# Antibody variants against ComG operon protein 7

The binder covered a surface of beta strands and adjoining loops on ComG operon protein 7 from Bacillaceae, where aromatic and aliphatic side chains lay among acidic and basic ones.

Target sequence: MPTLFFLLLLTLYLLWQVDYYHREQAYLHNQKNLMHLENLLHIGVQKAVTNHEHDFFIRLPIGDVLGERLEDSEGTYKLKATLRNGKERVATFTVSPSGEMLHYKEGD

Starting antibody Fv: VH: QITLKESGPTLVKPTQTLTLTCTFSGFSLNKGIVPVSWIRQPPGKALEWLASIASKRLKLYNPSLKSRLTVTKDTSKNQVVLTMTNMDPVDTATYYCARDRNGALDYWGQGTLVTVSS VL: DIQMTQSPSSLSTSVGDRVTITCRASQDFGLPVAWYQQKPGKAPKLLIYDTDNRESGVASRFSGSGSGTDFTFTISSLQPEDVATYFCQQATSDSTTFGQGTKLEIK

All structures and binding outcomes here were predictions drawn from modelled interfaces, and none was measured. Residues were numbered sequentially along each chain, with heavy and light denoting the binder's two chains. Each variant was built from and compared with the parent, the best design up to that point.

## 1. Heavy R57L

Heavy Arg57, in CDR-H2, lay against target His54 and formed a salt bridge with target Asp55. With leucine there, computed binding went down, and the parent was kept. The variant could not be placed reliably on the target, but leucine had no charge to offer Asp55, which probably contributed.

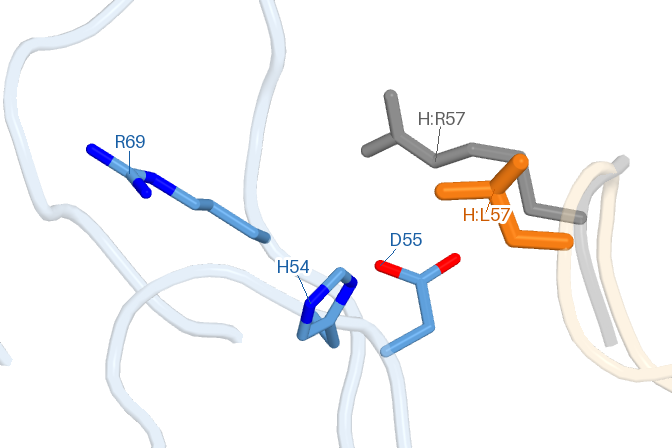
Heavy R57L near target His54, Asp55 and Arg69, with the old side chain gray, the new one orange and target residues blue. Dashes in these pictures mark polar contacts in a single prediction; the text counts only contacts that most of the models share.

## 2. Light T92L

Light Thr92, in CDR-L3, only grazed target Phe57 and Arg59. The leucine variant was predicted to bind about as well as the parent and was set aside. Leucine made the same marginal contacts, while heavy Asn102 lost its packing against target Thr82. The position seemed too peripheral for extra hydrophobic bulk to matter.

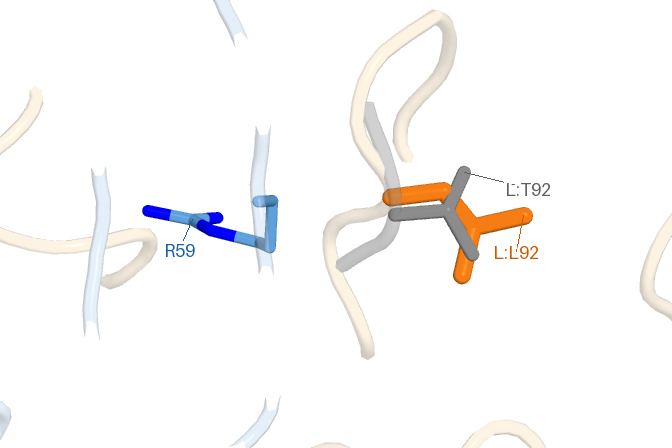
Light T92L beside target Arg59.

## 3. Heavy S55K + light P32D

Heavy Ser55, in CDR-H2, hydrogen-bonded to target Asp55 and rested against target Glu68; light Pro32, in CDR-L1, brushed target Arg84. The pair of swaps was expected to reduce affinity greatly, and neither was retained.

No dependable bound structure emerged. Both new charges looked complementary to their target neighbours, so charge matching alone was a poor guide. Lysine may have been too long for the serine's space, though the two effects could not be separated.

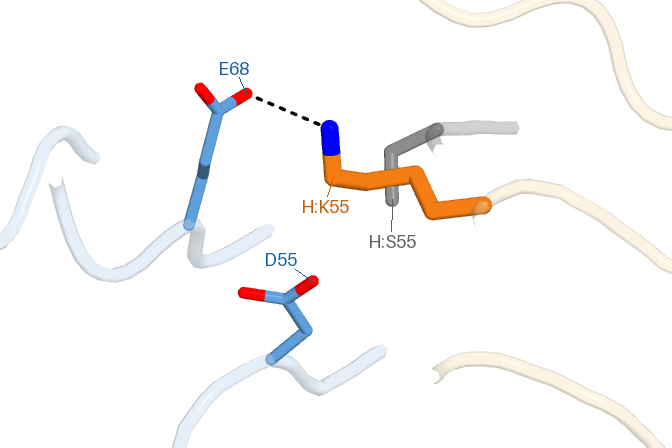
Heavy S55K with target Asp55 and Glu68.

## 4. Heavy L58Y + light L31I

Heavy Leu58, in CDR-H2, sat on target Phe56, Phe57 and Leu66, while light Leu31, in CDR-L1, lay along target Arg59, Leu60 and Pro61. Computed binding hardly moved, so the parent stood.

The tyrosine kept both phenylalanines but lost Leu66, and the isoleucine made no lasting contact. Elsewhere, heavy Ala54 gained packing against target Phe57, and heavy Asp100 came near the like-charged target Asp64. Gains and losses may have cancelled.

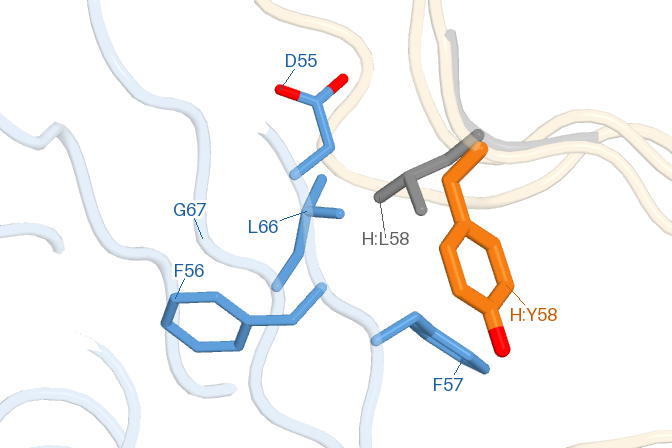
Heavy L58Y among target Phe56, Phe57 and Leu66.

## 5. Heavy A54P + light P32E

Heavy Ala54, in CDR-H2, scarcely reached target Leu66, and light Pro32 had a similarly faint contact with target Arg84. This variant was predicted to bind more tightly and became the parent, carrying both swaps forward.

The new proline packed against target Phe57, whereas the glutamate still only skimmed Arg84. Heavy Ile33 gained contacts with target Phe57, Asp64 and Val65, although hydrogen bonds to target Lys80 and Asp55 disappeared. Better nonpolar coverage of Phe57 was a plausible cause, but neither swap was tested alone.

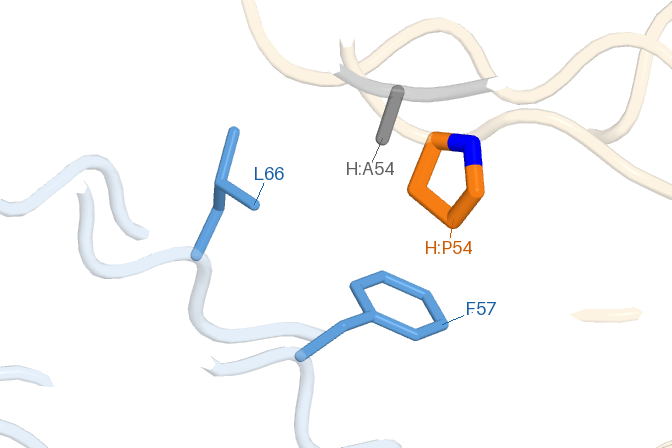
Heavy A54P near target Phe57 and Leu66.

## 6. Heavy L60F + heavy D100E

Heavy Leu60, in CDR-H2, was just within reach of target Phe57, and heavy Asp100, in CDR-H3, formed a salt bridge with target Arg59. By the model, the variant was far less likely to bind, and it was dropped.

Glutamate preserved the bridge, but the new phenylalanine found no stable partner. Heavy Ile33 came away from target Phe57 and Asp64, and heavy Asn102 lost a hydrogen bond to that aspartate. Added bulk at either position may have shifted the binder.

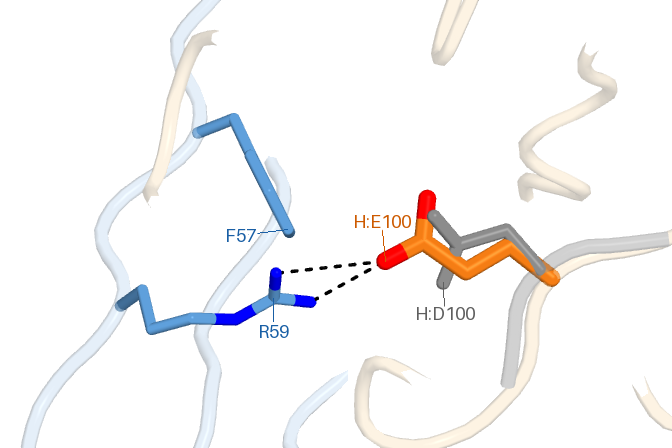
Heavy D100E with target Phe57 and Arg59, the old binder superposed on the new pose.

## 7. Light F29N

Light Phe29, in CDR-L1, had no consistent contact with the target. Swapping it for asparagine left predicted affinity essentially unchanged, and the parent remained. Asparagine did not engage the target either, which probably explained the indifference to such different chemistry.

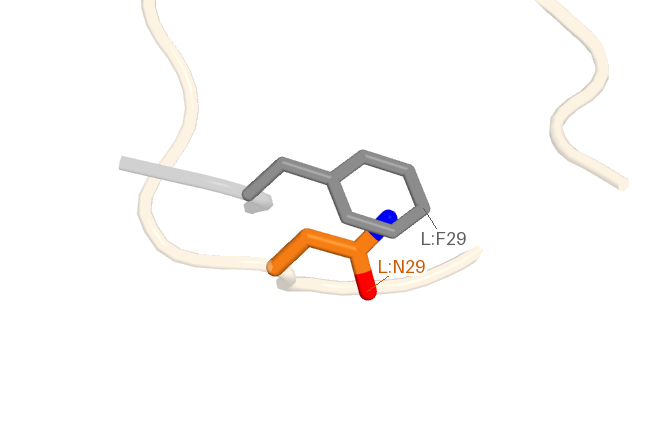
Light F29N, with no target residue close enough to be drawn.

## 8. Heavy N30I

Heavy Asn30, in CDR-H1, made only glancing contact with target Lys80. Computed binding fell sharply with isoleucine, so the swap was discarded.

The new side chain had no steady hold on the target. Nearby, heavy Ile33 left target Phe57, Asp64 and Val65 and picked up target Lys78 and a backbone hydrogen bond to Lys80. This suggested that the asparagine helped position the loop, a role that a branched hydrophobic residue filled poorly.

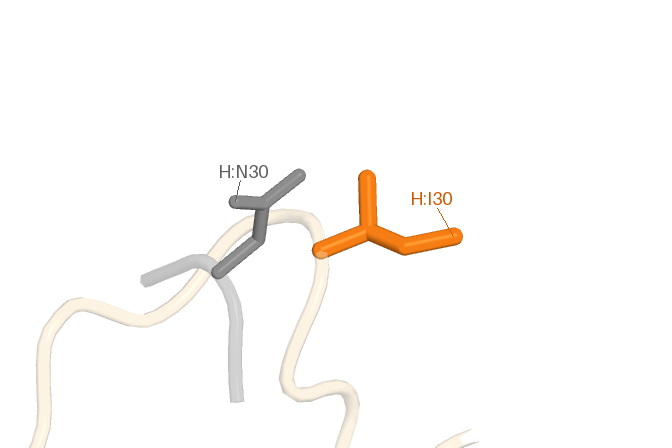
Heavy N30I, with the old binder laid onto the new pose and no target residue near enough to show.

## 9. Heavy P35F

Heavy Pro35, in CDR-H1, rested on target Phe57. Phenylalanine here was expected to enhance affinity, and the variant became the parent.

The new ring also met Phe57, plausibly covering it more fully than proline had. Heavy Asn30 gained a backbone hydrogen bond to target Lys80, and heavy Ser55 recovered its bond to target Asp55. These gains apparently outweighed the losses, which included the contact between heavy Pro54 and target Phe57.

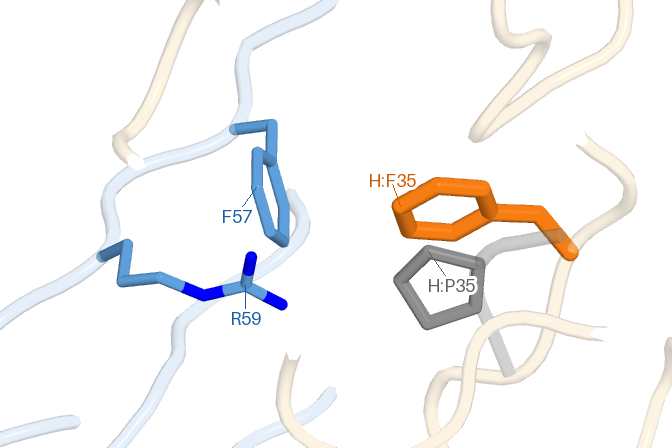
Heavy P35F beside target Phe57 and Arg59.

## 10. Heavy G103T

Heavy Gly103, in CDR-H3, lay at the fringe of target Arg59. The threonine variant was predicted to bind much more weakly and went no further.

Threonine did pack against Arg59, but heavy Ile33 lost target Phe57 and Asp64, and heavy Asn30 lost its bond to target Lys80. The loop probably needed glycine's small size or backbone freedom, so that a local gain disturbed the wider fit.

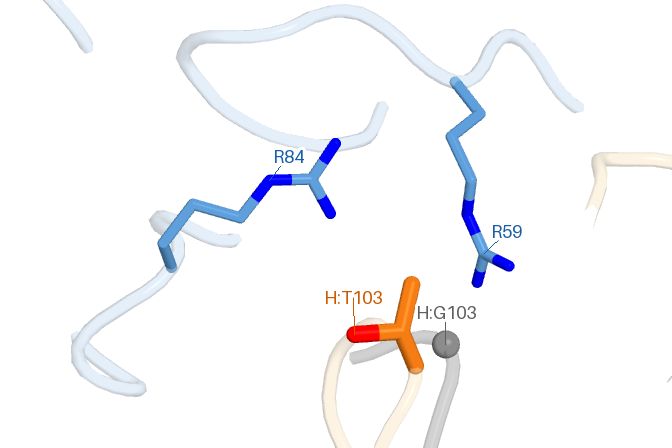
Heavy G103T with target Arg59 and Arg84.

## 11. Heavy L58V

In this parent, heavy Leu58 contacted target Asp55, Phe56 and Phe57. Shortening it to valine made little difference to computed binding, and leucine stayed.

Valine no longer reached Phe57, but heavy Pro54 regained contact with that ring, perhaps compensating. Together with the earlier tyrosine variant, this suggested some latitude in side-chain size at heavy position 58.

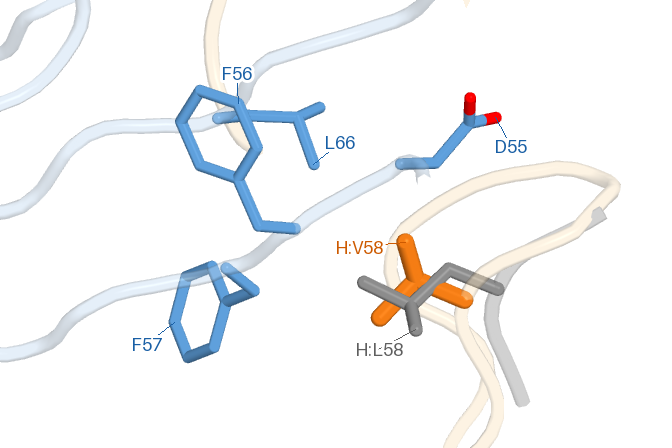
Heavy L58V among target Asp55, Phe56, Phe57 and Leu66.

## 12. Heavy S55F

Heavy Ser55 offered a hydrogen bond to target Asp55 and lay against target Glu68. With phenylalanine, the design was predicted to bind far worse, and the parent was retained.

The ring touched target Asp55, Leu66 and Glu68 but could not supply the hydrogen bond. Placing a large nonpolar group against two carboxylates was probably costly. The earlier lysine variant, though it carried a second swap, also fitted a preference for a small polar residue.

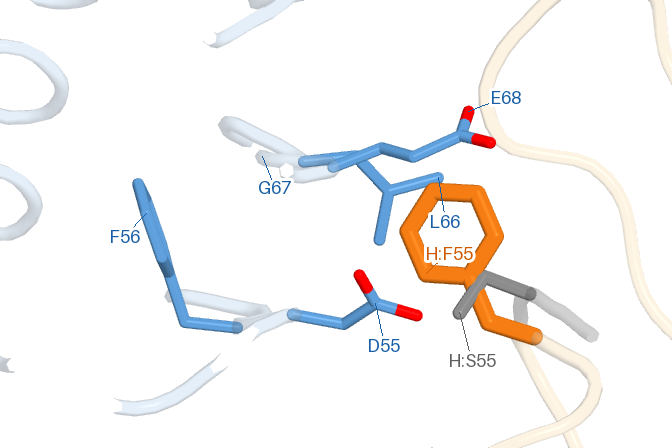
Heavy S55F near target Asp55, Leu66 and Glu68.

## 13. Heavy N102L

Heavy Asn102, in CDR-H3, was by now only loosely in touch with target Arg59, Asp64, Thr82 and Arg84. Computed binding went up with leucine, and this variant took over as the parent.

Leucine settled against target Asp64, Thr82, Leu83 and Arg84, with a backbone hydrogen bond to the arginine. Light Asp50 also gained a salt bridge to Arg84, and heavy Ile33 reached target Ala81. Leucine likely suited the nonpolar portions of this largely polar patch better than asparagine had.

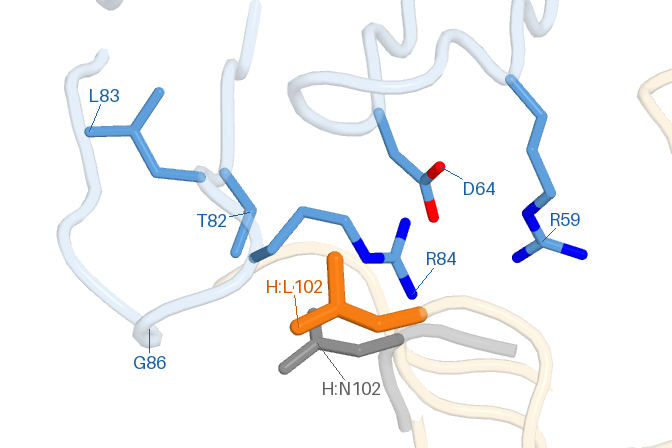
Heavy N102L with target Asp64, Thr82, Leu83 and Arg84.

## 14. Heavy D100E + light F29N

Heavy Asp100 was paired with target Arg59, while light Phe29 still lacked a regular partner. Predicted affinity stayed about level, and neither swap was adopted.

Glutamate kept the salt bridge, the asparagine grazed target Pro61, and heavy Leu102 lost contact with target Asp64. Either acid therefore seemed acceptable. That pointed to heavy L60F, or its combination with glutamate, as the trouble in variant 6, although the parents differed.

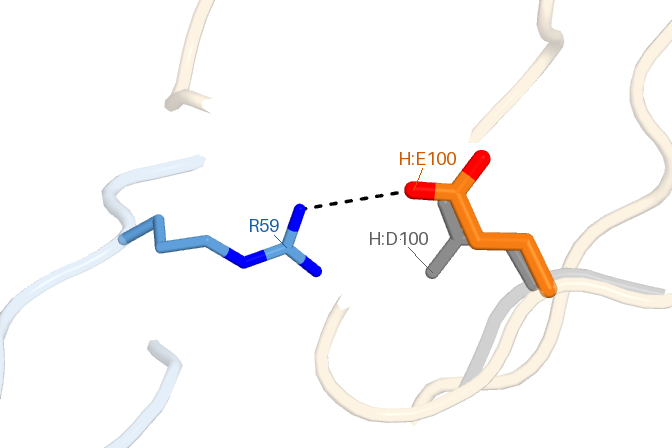
Heavy D100E beside target Arg59.

## 15. Heavy K56R

Heavy Lys56, in CDR-H2, formed a salt bridge with target Glu71. By the model, the arginine variant was about as likely to bind as the parent, which was kept. Arginine made the same bridge, suggesting that either positive side chain could serve this loop residue.

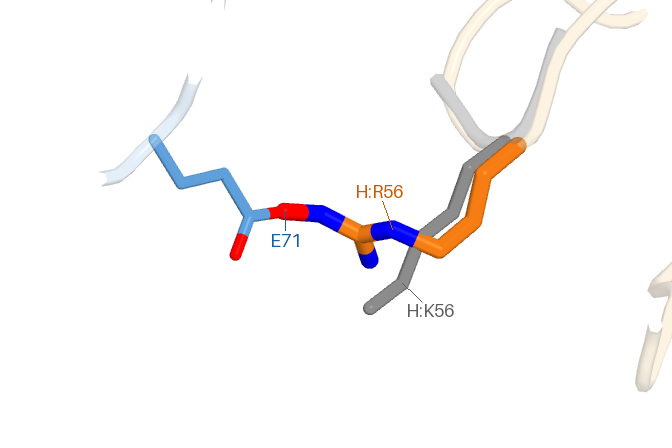
Heavy K56R with target Glu71.

## 16. Heavy I33Y + light D50L

Heavy Ile33, in CDR-H1, nestled among target Phe57, Asp64, Val65, Leu66, Lys80 and Ala81; light Asp50, in CDR-L2, formed a salt bridge with target Arg84. Together the swaps were expected to reduce affinity, and both were left behind.

Tyrosine packed only against target Thr82, and leucine touched Arg84 without pairing its charge. The bridge from heavy Asp100 to target Arg59 also vanished. A poorly fitting ring and the missing charge were both plausible causes, and their shares remained unresolved.

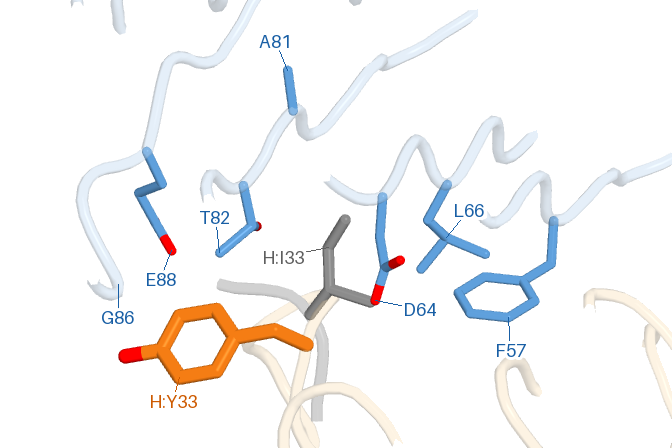
Heavy I33Y among target Phe57, Asp64, Leu66, Ala81 and Thr82.

## 17. Heavy L102G

Heavy Leu102 covered target Asp64, Thr82, Leu83 and Arg84 and made a backbone hydrogen bond to the last of these. The glycine variant was predicted to bind more weakly, so leucine was retained.

The backbone bond survived, but the side-chain packing went, as did the salt bridges to target Glu71 and Arg84. As in the comparison with asparagine, leucine's nonpolar bulk appeared to be what mattered.

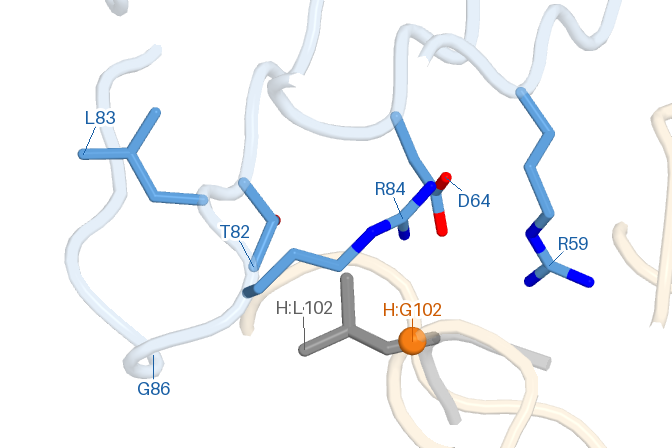
Heavy L102G near target Asp64, Thr82, Leu83 and Arg84.

## The final design and what the target wanted

The best design was variant 13, which differed from the start by heavy P35F + heavy A54P + heavy N102L + light P32E. It was predicted to bind far better than the starting Fv, and its interface was modelled with confidence.

Final sequence: VH: QITLKESGPTLVKPTQTLTLTCTFSGFSLNKGIVFVSWIRQPPGKALEWLASIPSKRLKLYNPSLKSRLTVTKDTSKNQVVLTMTNMDPVDTATYYCARDRLGALDYWGQGTLVTVSS VL: DIQMTQSPSSLSTSVGDRVTITCRASQDFGLEVAWYQQKPGKAPKLLIYDTDNRESGVASRFSGSGSGTDFTFTISSLQPEDVATYFCQQATSDSTTFGQGTKLEIK

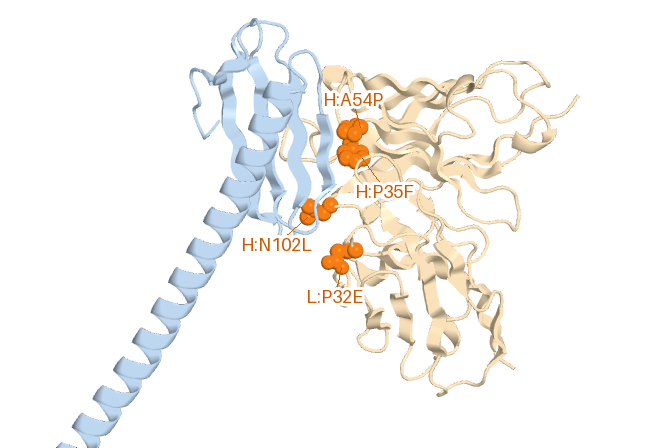
The whole final complex, with the target pale blue, the binder pale orange and side chains that differ from the start as orange spheres.

The predictions favored a hydrophobic cluster around target Phe57, built from heavy Ile33, Phe35, Pro54 and Leu58, with some freedom of size at position 58. They also favored leucine over asparagine or glycine at heavy position 102, against target Thr82 to Arg84.

Around that core, the preferred design paired charges: an acid at heavy 100 with target Arg59, a base at heavy 56 with target Glu71, and light Asp50 with target Arg84, against which light Glu32 also rested. Near target Asp55, the model preferred arginine at heavy 57 and a small hydrogen-bonding residue at heavy 55.

The predictions argued against bulk at heavy 55, replacing heavy Asn30 or Gly103 with branched residues, and the pairs heavy L60F + heavy D100E and heavy I33Y + light D50L. Several of the largest computed losses coincided with heavy Ile33 leaving target Phe57 and Asp64, so the model favored keeping that residue seated over adding a contact elsewhere.